Interviewer: The starting design is an 80-residue minibinder against transcription initiation factor TFB from Natrinema.

The target sequence, possibly a single domain, is: MNVELELPAQPIAATDRILRLATELEVPDHVRRRALELAQRACERGLTIGCRPSGVAAGCLYLAAQRVGLCLSQQRIADIASTSPNTLRSRRDELLEIDT

The binder starts as: SLEERKKLYDEMKATLEKFKNLKDIKLRAALQDLIGQKGQQLLGNGPKAFASPEEAAKFAESVKKEFEKIVAKMEKAAAQ

Here is the predicted structure of the unmutated complex.
Amino acid sequence: MNVELELPAQPIAATDRILRLATELEVPDHVRRRALELAQRACERGLTIGCRPSGVAAGCLYLAAQRVGLCLSQQRIADIASTSPNTLRSRRDELLEIDT
Amino acid sequence: SLEERKKLYDEMKATLEKFKNLKDIKLRAALQDLIGQKGQQLLGNGPKAFASPEEAAKFAESVKKEFEKIVAKMEKAAAQ
Repeated sequence: MNVELELPAQPIAATDRILRLATELEVPDHVRRRALELAQRACERGLTIGCRPSGVAAGCLYLAAQRVGLCLSQQRIADIASTSPNTLRSRRDELLEIDT
Repeated sequence: SLEERKKLYDEMKATLEKFKNLKDIKLRAALQDLIGQKGQQLLGNGPKAFASPEEAAKFAESVKKEFEKIVAKMEKAAAQ
């Protein structure tokens, strides 16, 4: 019964941040989709508990871009997402365990 | 100098392209991380200006050392 169970607010807010990041960085659609999938998986696995949505979004987008060989600036992503490169890397490292 | 730092930046990006088909994704990611973390600072676009030319040279040398370690591993992995 998933209709009465609410997703944690962080994955929903991370979704909005990912969409904004993907637009501003002009990444391909498949990178955007993979970043959204990573955010959903992270929420399902409890990895986003206690994390700000901006950091989750930055980590998801950076990892998705890494996987297809895009060389994005960590500082630029962090600036757009209103987070830090340290936070971006921390969230990215946590996501590595669920990225297949 | 800025010219030397730009050459290093360009070399790192060219190396990433050279090894784009390398199966070891961790080595490719390590180079991507180096470029993503420190590339803009090499180009003078970082959040802080260098305090002196000596600090810029030290930064560039540290990046060059990291880059050389990654390249050595990539070349070894590609030879296998």

How does it sit?

Designer: Mainly on its second helix. Binder Asp33 reaches target Tyr62, Gln66 and Arg92, with binder Gln32, Gly36 and Gln37 making contacts alongside. Binder Ile35 and, from the first helix, Leu16 rest against target Cys71. Every structure and binding effect described here is computed, not measured.

Interviewer: Binder Gln37 lies against target Gln74 and Arg89. What does Gln37→Ile do?

Designer: It is predicted to be damaging relative to the parent, meaning the best design so far. The mutant has no reliable pose, so perhaps this polar patch needs a polar partner.

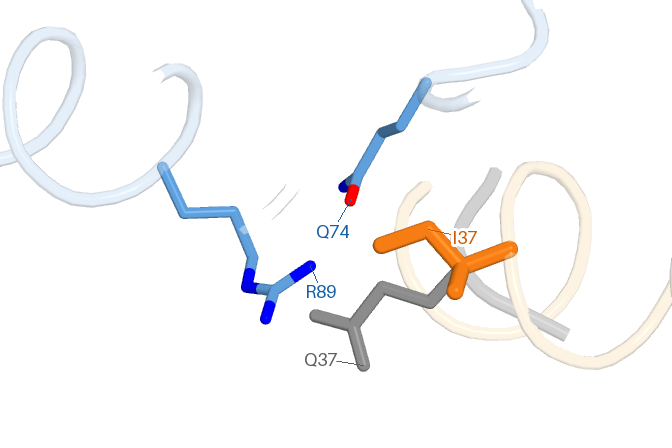
Gln37→Ile overlaid on the parent's pose, with the old side chain gray, the new one orange, and target Gln74 and Arg89 blue. Only one of the repeated predictions is pictured each time, with dashes for its possible hydrogen bonds; the description keeps to bonds found in a majority of the models.

Interviewer: Binder Gly36 shares a backbone hydrogen bond with target Gln74. What about Gly36→Ser?

Designer: That is predicted to be tolerated, without gain, so the parent stays. Serine meets target Tyr62 and bonds to the Leu72 backbone, but the Gln74 bond goes, as do contacts with target Cys71 and Arg89. The changes may cancel.

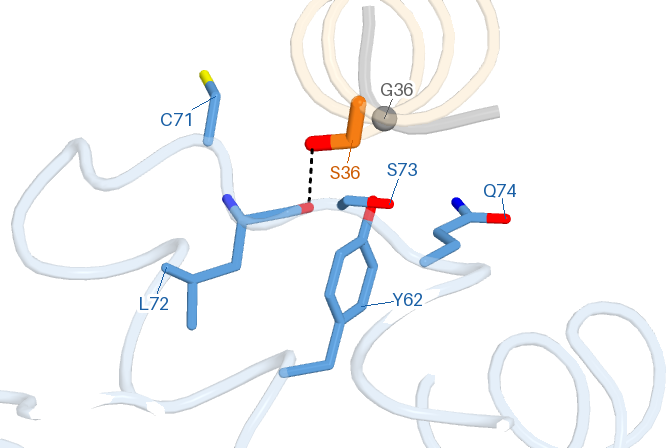
Gly36→Ser among target Tyr62, Leu72 and Gln74.

Interviewer: Binder Asp33 hydrogen-bonds to target Tyr62 and Gln66 and forms a salt bridge with Arg92. And Asp33→Asn?

Designer: The replacement is predicted to be damaging, and no dependable pose emerges. Asparagine is similar in size but neutral, which suggests the charge matters.

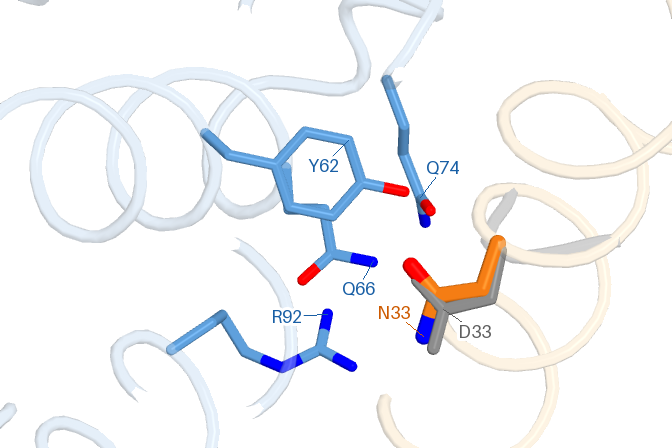
Asp33→Asn overlaid on the parent's pose, near target Tyr62, Gln66 and Arg92.

Interviewer: Further along that helix, binder Gln40 only grazes target Ser73. How does Gln40→Asp fare?

Designer: It is predicted to be advantageous and joins the parent. Aspartate hydrogen-bonds to Ser73, which probably outweighs binder Gln37 losing contact with target Gln74.

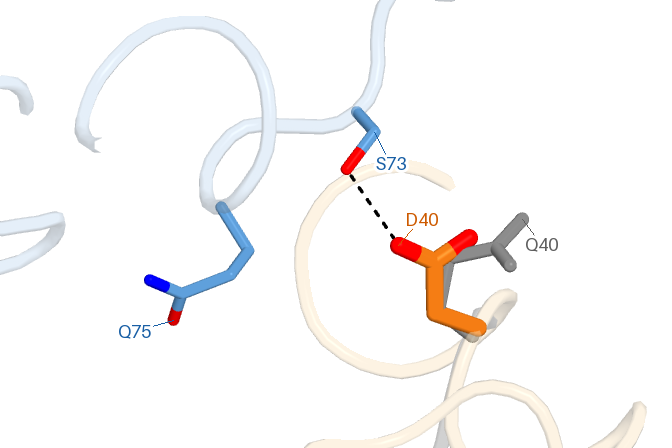
Gln40→Asp beside target Ser73 and Gln75.

Interviewer: Earlier in the helix, binder Ala29 brushes target Gln66. What of Ala29→Leu?

Designer: Strongly advantageous, by prediction, and it is carried forward. Leucine settles against target Gln66 and Leu96, likely burying nonpolar surface beyond alanine's reach. Binder Gln37 regains target Gln74, while binder Leu16 loosens from Cys71.

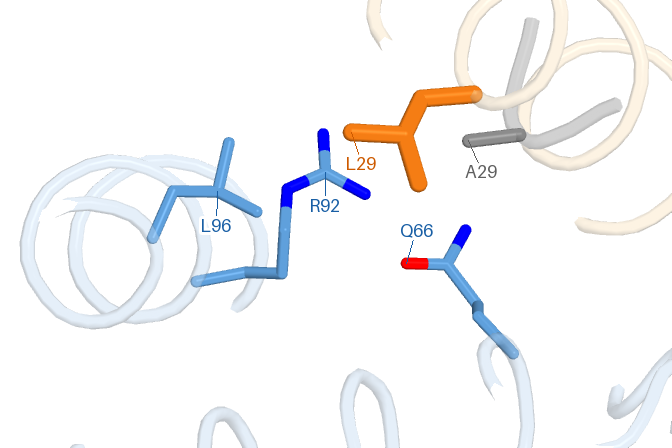
Ala29→Leu with target Gln66, Arg92 and Leu96.

Interviewer: With binder Gln37 now against target Gln74, what does Gln37→Ile do?

Designer: It is predicted to be damaging. Yet isoleucine touches target Gln74 and Arg89, and binder Asp33 gains a bond to Gln74, so the contacts don't explain it.

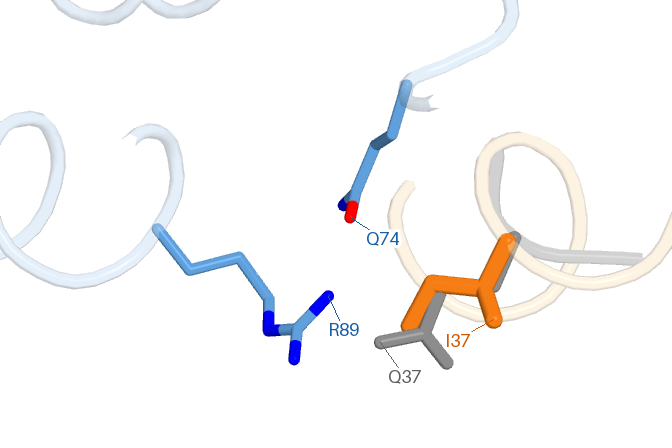
Gln37→Ile beside target Gln74 and Arg89.

Interviewer: And Gly36→Trp, where the binder's backbone bonds to target Gln74?

Designer: That is predicted to be severely damaging. The mutant cannot be placed with confidence, probably because the rings lack room where the backbones approach so closely.

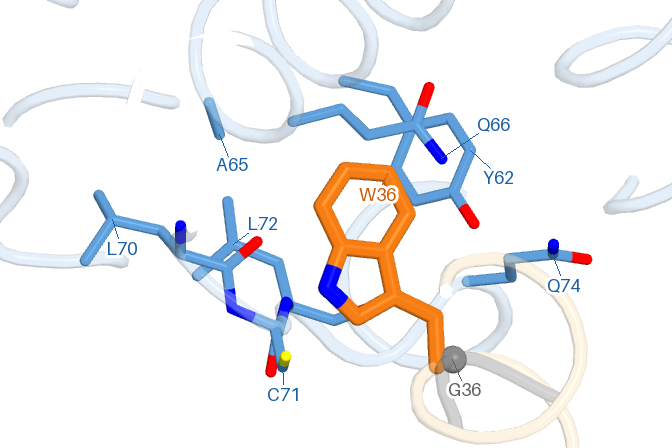
Gly36→Trp overlaid on the parent's pose, near target Tyr62, Leu72 and Gln74.

Interviewer: Binder Ile35 leans on target Cys71. What happens with Ile35→Asn?

Designer: The predicted effect is very damaging. Asparagine still touches Cys71, but a polar amide presumably makes a poor substitute for hydrophobic packing.

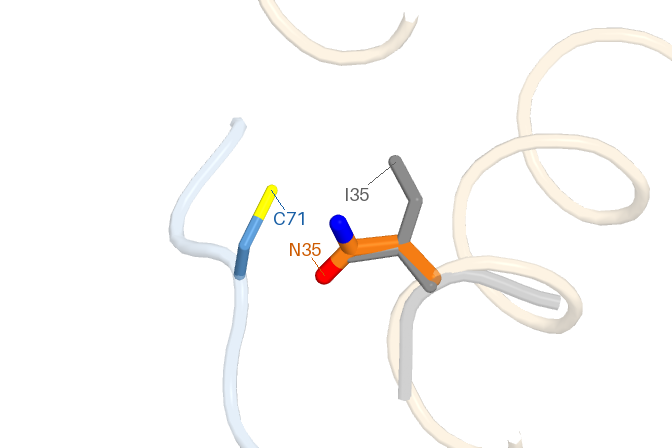
Ile35→Asn beside target Cys71.

Interviewer: Suppose Asp33→Tyr comes with Gln37→Asn. The old binder residues engage target Tyr62, Gln66 and Arg92, and Gln74, respectively.

Designer: Together they are predicted to be severely damaging, leaving the pose uncertain. Losing the salt bridge is a plausible cause, though the two effects can't be separated.

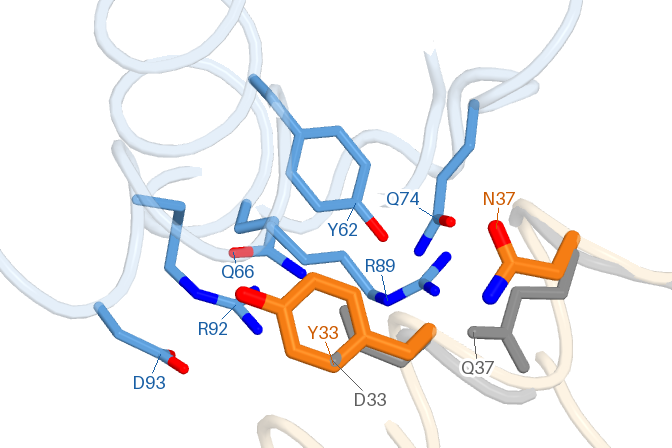
Asp33→Tyr and Gln37→Asn overlaid on the parent's pose, near target Tyr62, Gln66, Gln74 and Arg92.

Interviewer: What about Gly36→Tyr, at the binder's backbone link to target Gln74?

Designer: It is predicted to be heavily damaging. No convincing pose appears, which again suggests crowding by an aromatic ring.

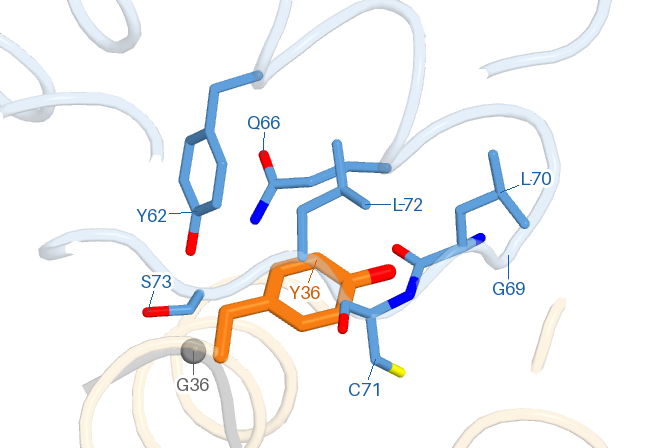
Gly36→Tyr overlaid on the parent's pose, near target Tyr62, Cys71 and Leu72.

Interviewer: Binder Gln32 lies against target Gln66 and bonds to its backbone, while binder Gly36 bonds to Gln74. How does Gln32→Gly with Gly36→Ser do?

Designer: The pair is predicted to be advantageous, and both enter the parent. Gly32 only skims target Tyr62 and Gln66. Ser36 meets Tyr62 and bonds to the backbones of both target Leu72 and Gln74. Binder Leu29 also reaches target Arg92, and binder Gln37 gains a hydrogen bond to Gln74. Trimming position 32 may let serine settle in, but serine alone appears only in an earlier parent, so neither replacement can take the credit.

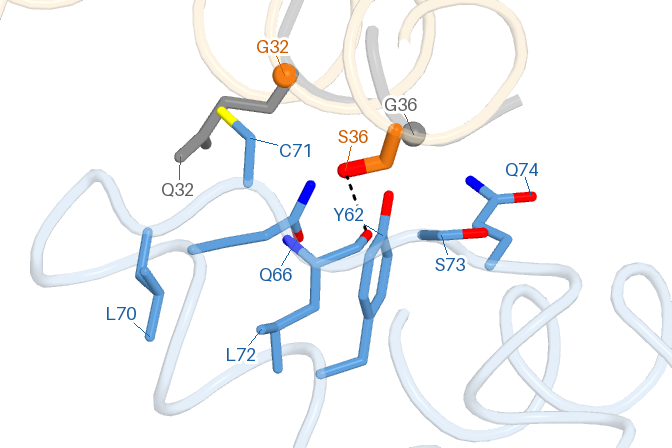
Gln32→Gly and Gly36→Ser with target Tyr62, Gln66, Leu72 and Gln74.

Interviewer: Binder Phe50 sits in a loop, without lasting target contact. And Phe50→Tyr?

Designer: It is predicted to be tolerated, changing little, and isn't kept. Tyrosine makes no stable contact either, so its hydroxyl probably has nothing to add.

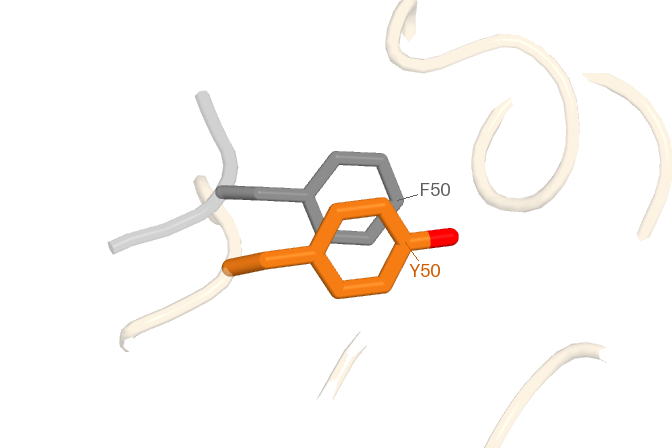
Phe50→Tyr, with no target residue near enough to draw.

Interviewer: Binder Gln37 now both touches and hydrogen-bonds to target Gln74. What does Gln37→Ile do here?

Designer: Here it is predicted to be severely damaging. Isoleucine keeps the contact but cannot make the bond, and binder Lys13 loses its hold on target Cys71. The missing bond may explain the greater cost in this parent.

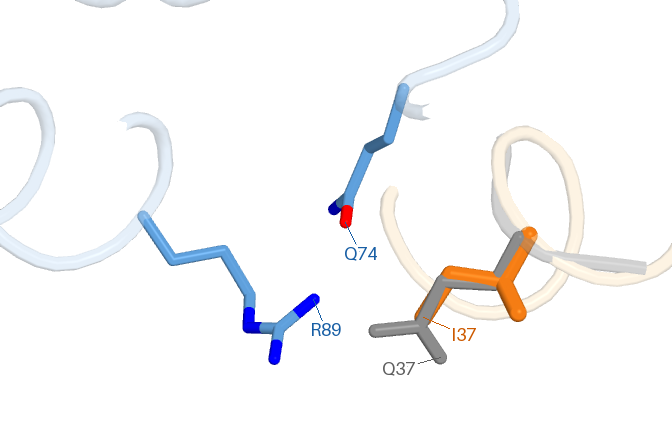
Gln37→Ile with target Gln74 and Arg89.

Interviewer: Binder Leu16 only just reaches target Gly69 and Cys71. What of Leu16→Ser?

Designer: Very damaging, according to the prediction. Serine has no persistent target contact, but so small a loss hardly explains the result. Leucine may help hold the binder's helices together.

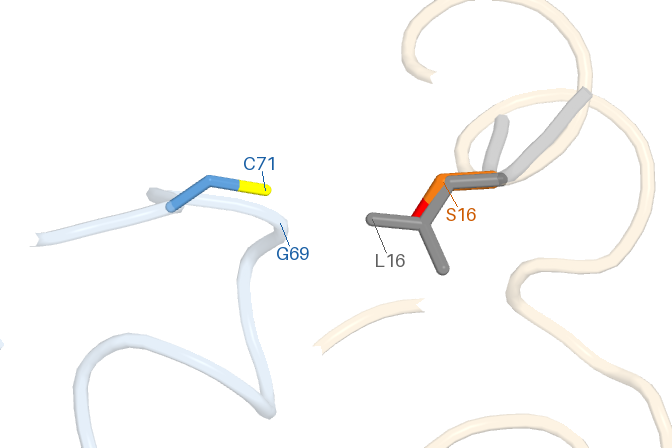
Leu16→Ser near target Gly69 and Cys71.

Interviewer: And Asp33→Arg, at the binder's link to target Tyr62, Gln66 and Arg92?

Designer: The mutant is predicted to be severely damaging to binding and has no trustworthy pose. A long, positive side chain would likely repel Arg92 and disrupt the hydrogen bonds.

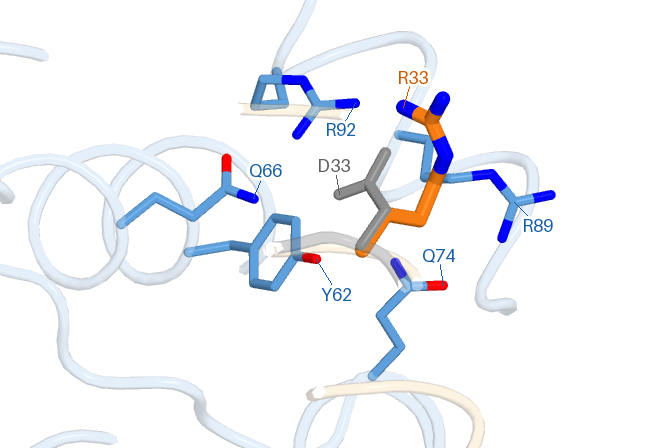
Asp33→Arg overlaid on the parent's pose, near target Tyr62, Gln66 and Arg92.

Interviewer: What if Gln37→Ile comes with Asn45→Leu? Binder Gln37 bonds to target Gln74, while Asn45, in a binder loop, has no regular target partner.

Designer: The combination is predicted to be damaging. Ile37 touches Gln74 without the bond, Leu45 finds no steady partner, and binder Leu29 loses target Arg92. Given its effect alone, Ile37 is the likelier cause.

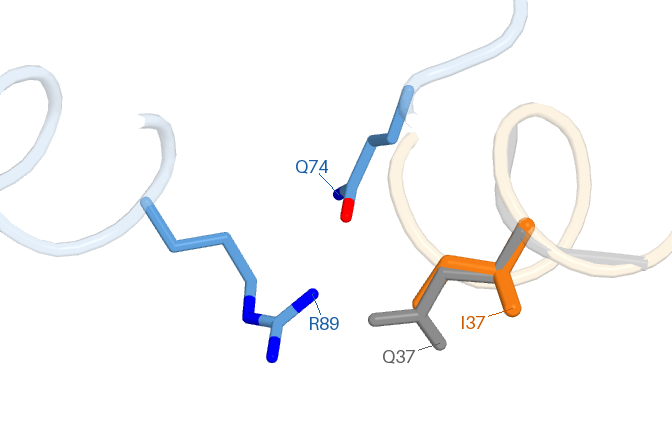
Gln37→Ile in the double mutant, beside target Gln74 and Arg89.

Interviewer: Binder Ser36 touches target Tyr62 and bonds to the Leu72 and Gln74 backbones. How does Ser36→Tyr fare?

Designer: It is predicted to be highly damaging, with no well-defined pose. Tyrosine also has a hydroxyl, but on a ring that seems too large for this space.

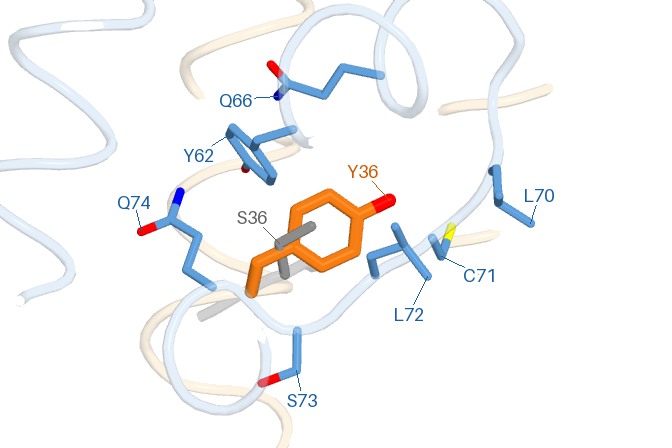
Ser36→Tyr among target Tyr62, Leu72 and Gln74.

Interviewer: Which design comes out best overall?

Designer: The one carrying Ala29→Leu, Gln32→Gly, Gly36→Ser and Gln40→Asp. It is predicted to bind far better than the start, with a confidently modelled interface.

Its sequence is: SLEERKKLYDEMKATLEKFKNLKDIKLRLALGDLISQKGDQLLGNGPKAFASPEEAAKFAESVKKEFEKIVAKMEKAAAQ

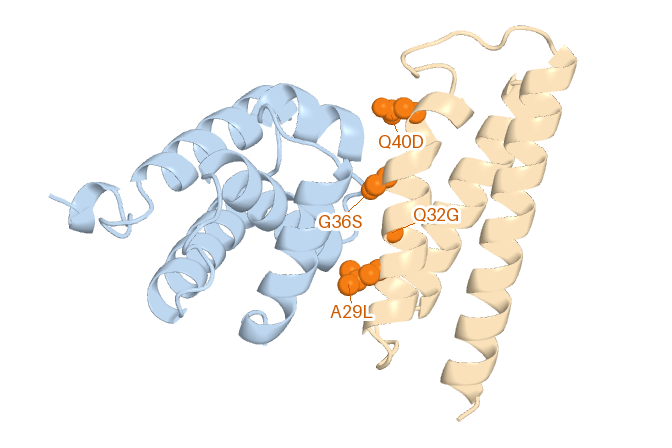
The whole final complex, with the target pale blue, the binder pale orange and the side chains that differ from the start as orange spheres.

Interviewer: So what does this target want from a binder?

Designer: The predictions favor a closely seated helix with a polar center and hydrophobic edges. At the center, they favor aspartate at binder position 33 for target Tyr62, Gln66 and Arg92, and glutamine at 37 for target Gln74. Binder position 36 does best small, as serine when paired with glycine at 32. Aspartate is also favored at 40, although its bond to target Ser73 is not among the final design's main contacts.

At the edges, they favor binder Leu29 against target Gln66, Arg92 and Leu96, and binder Ile35 against Cys71, with binder Leu16 retained nearby. Binder Lys13 and Ile25 touch target Cys71 and Arg67, respectively, but no mutant probes them. The predictions argue against removing or reversing the charge at 33, bulky rings at 36, isoleucine at 37, and small polar residues at 16 or 35.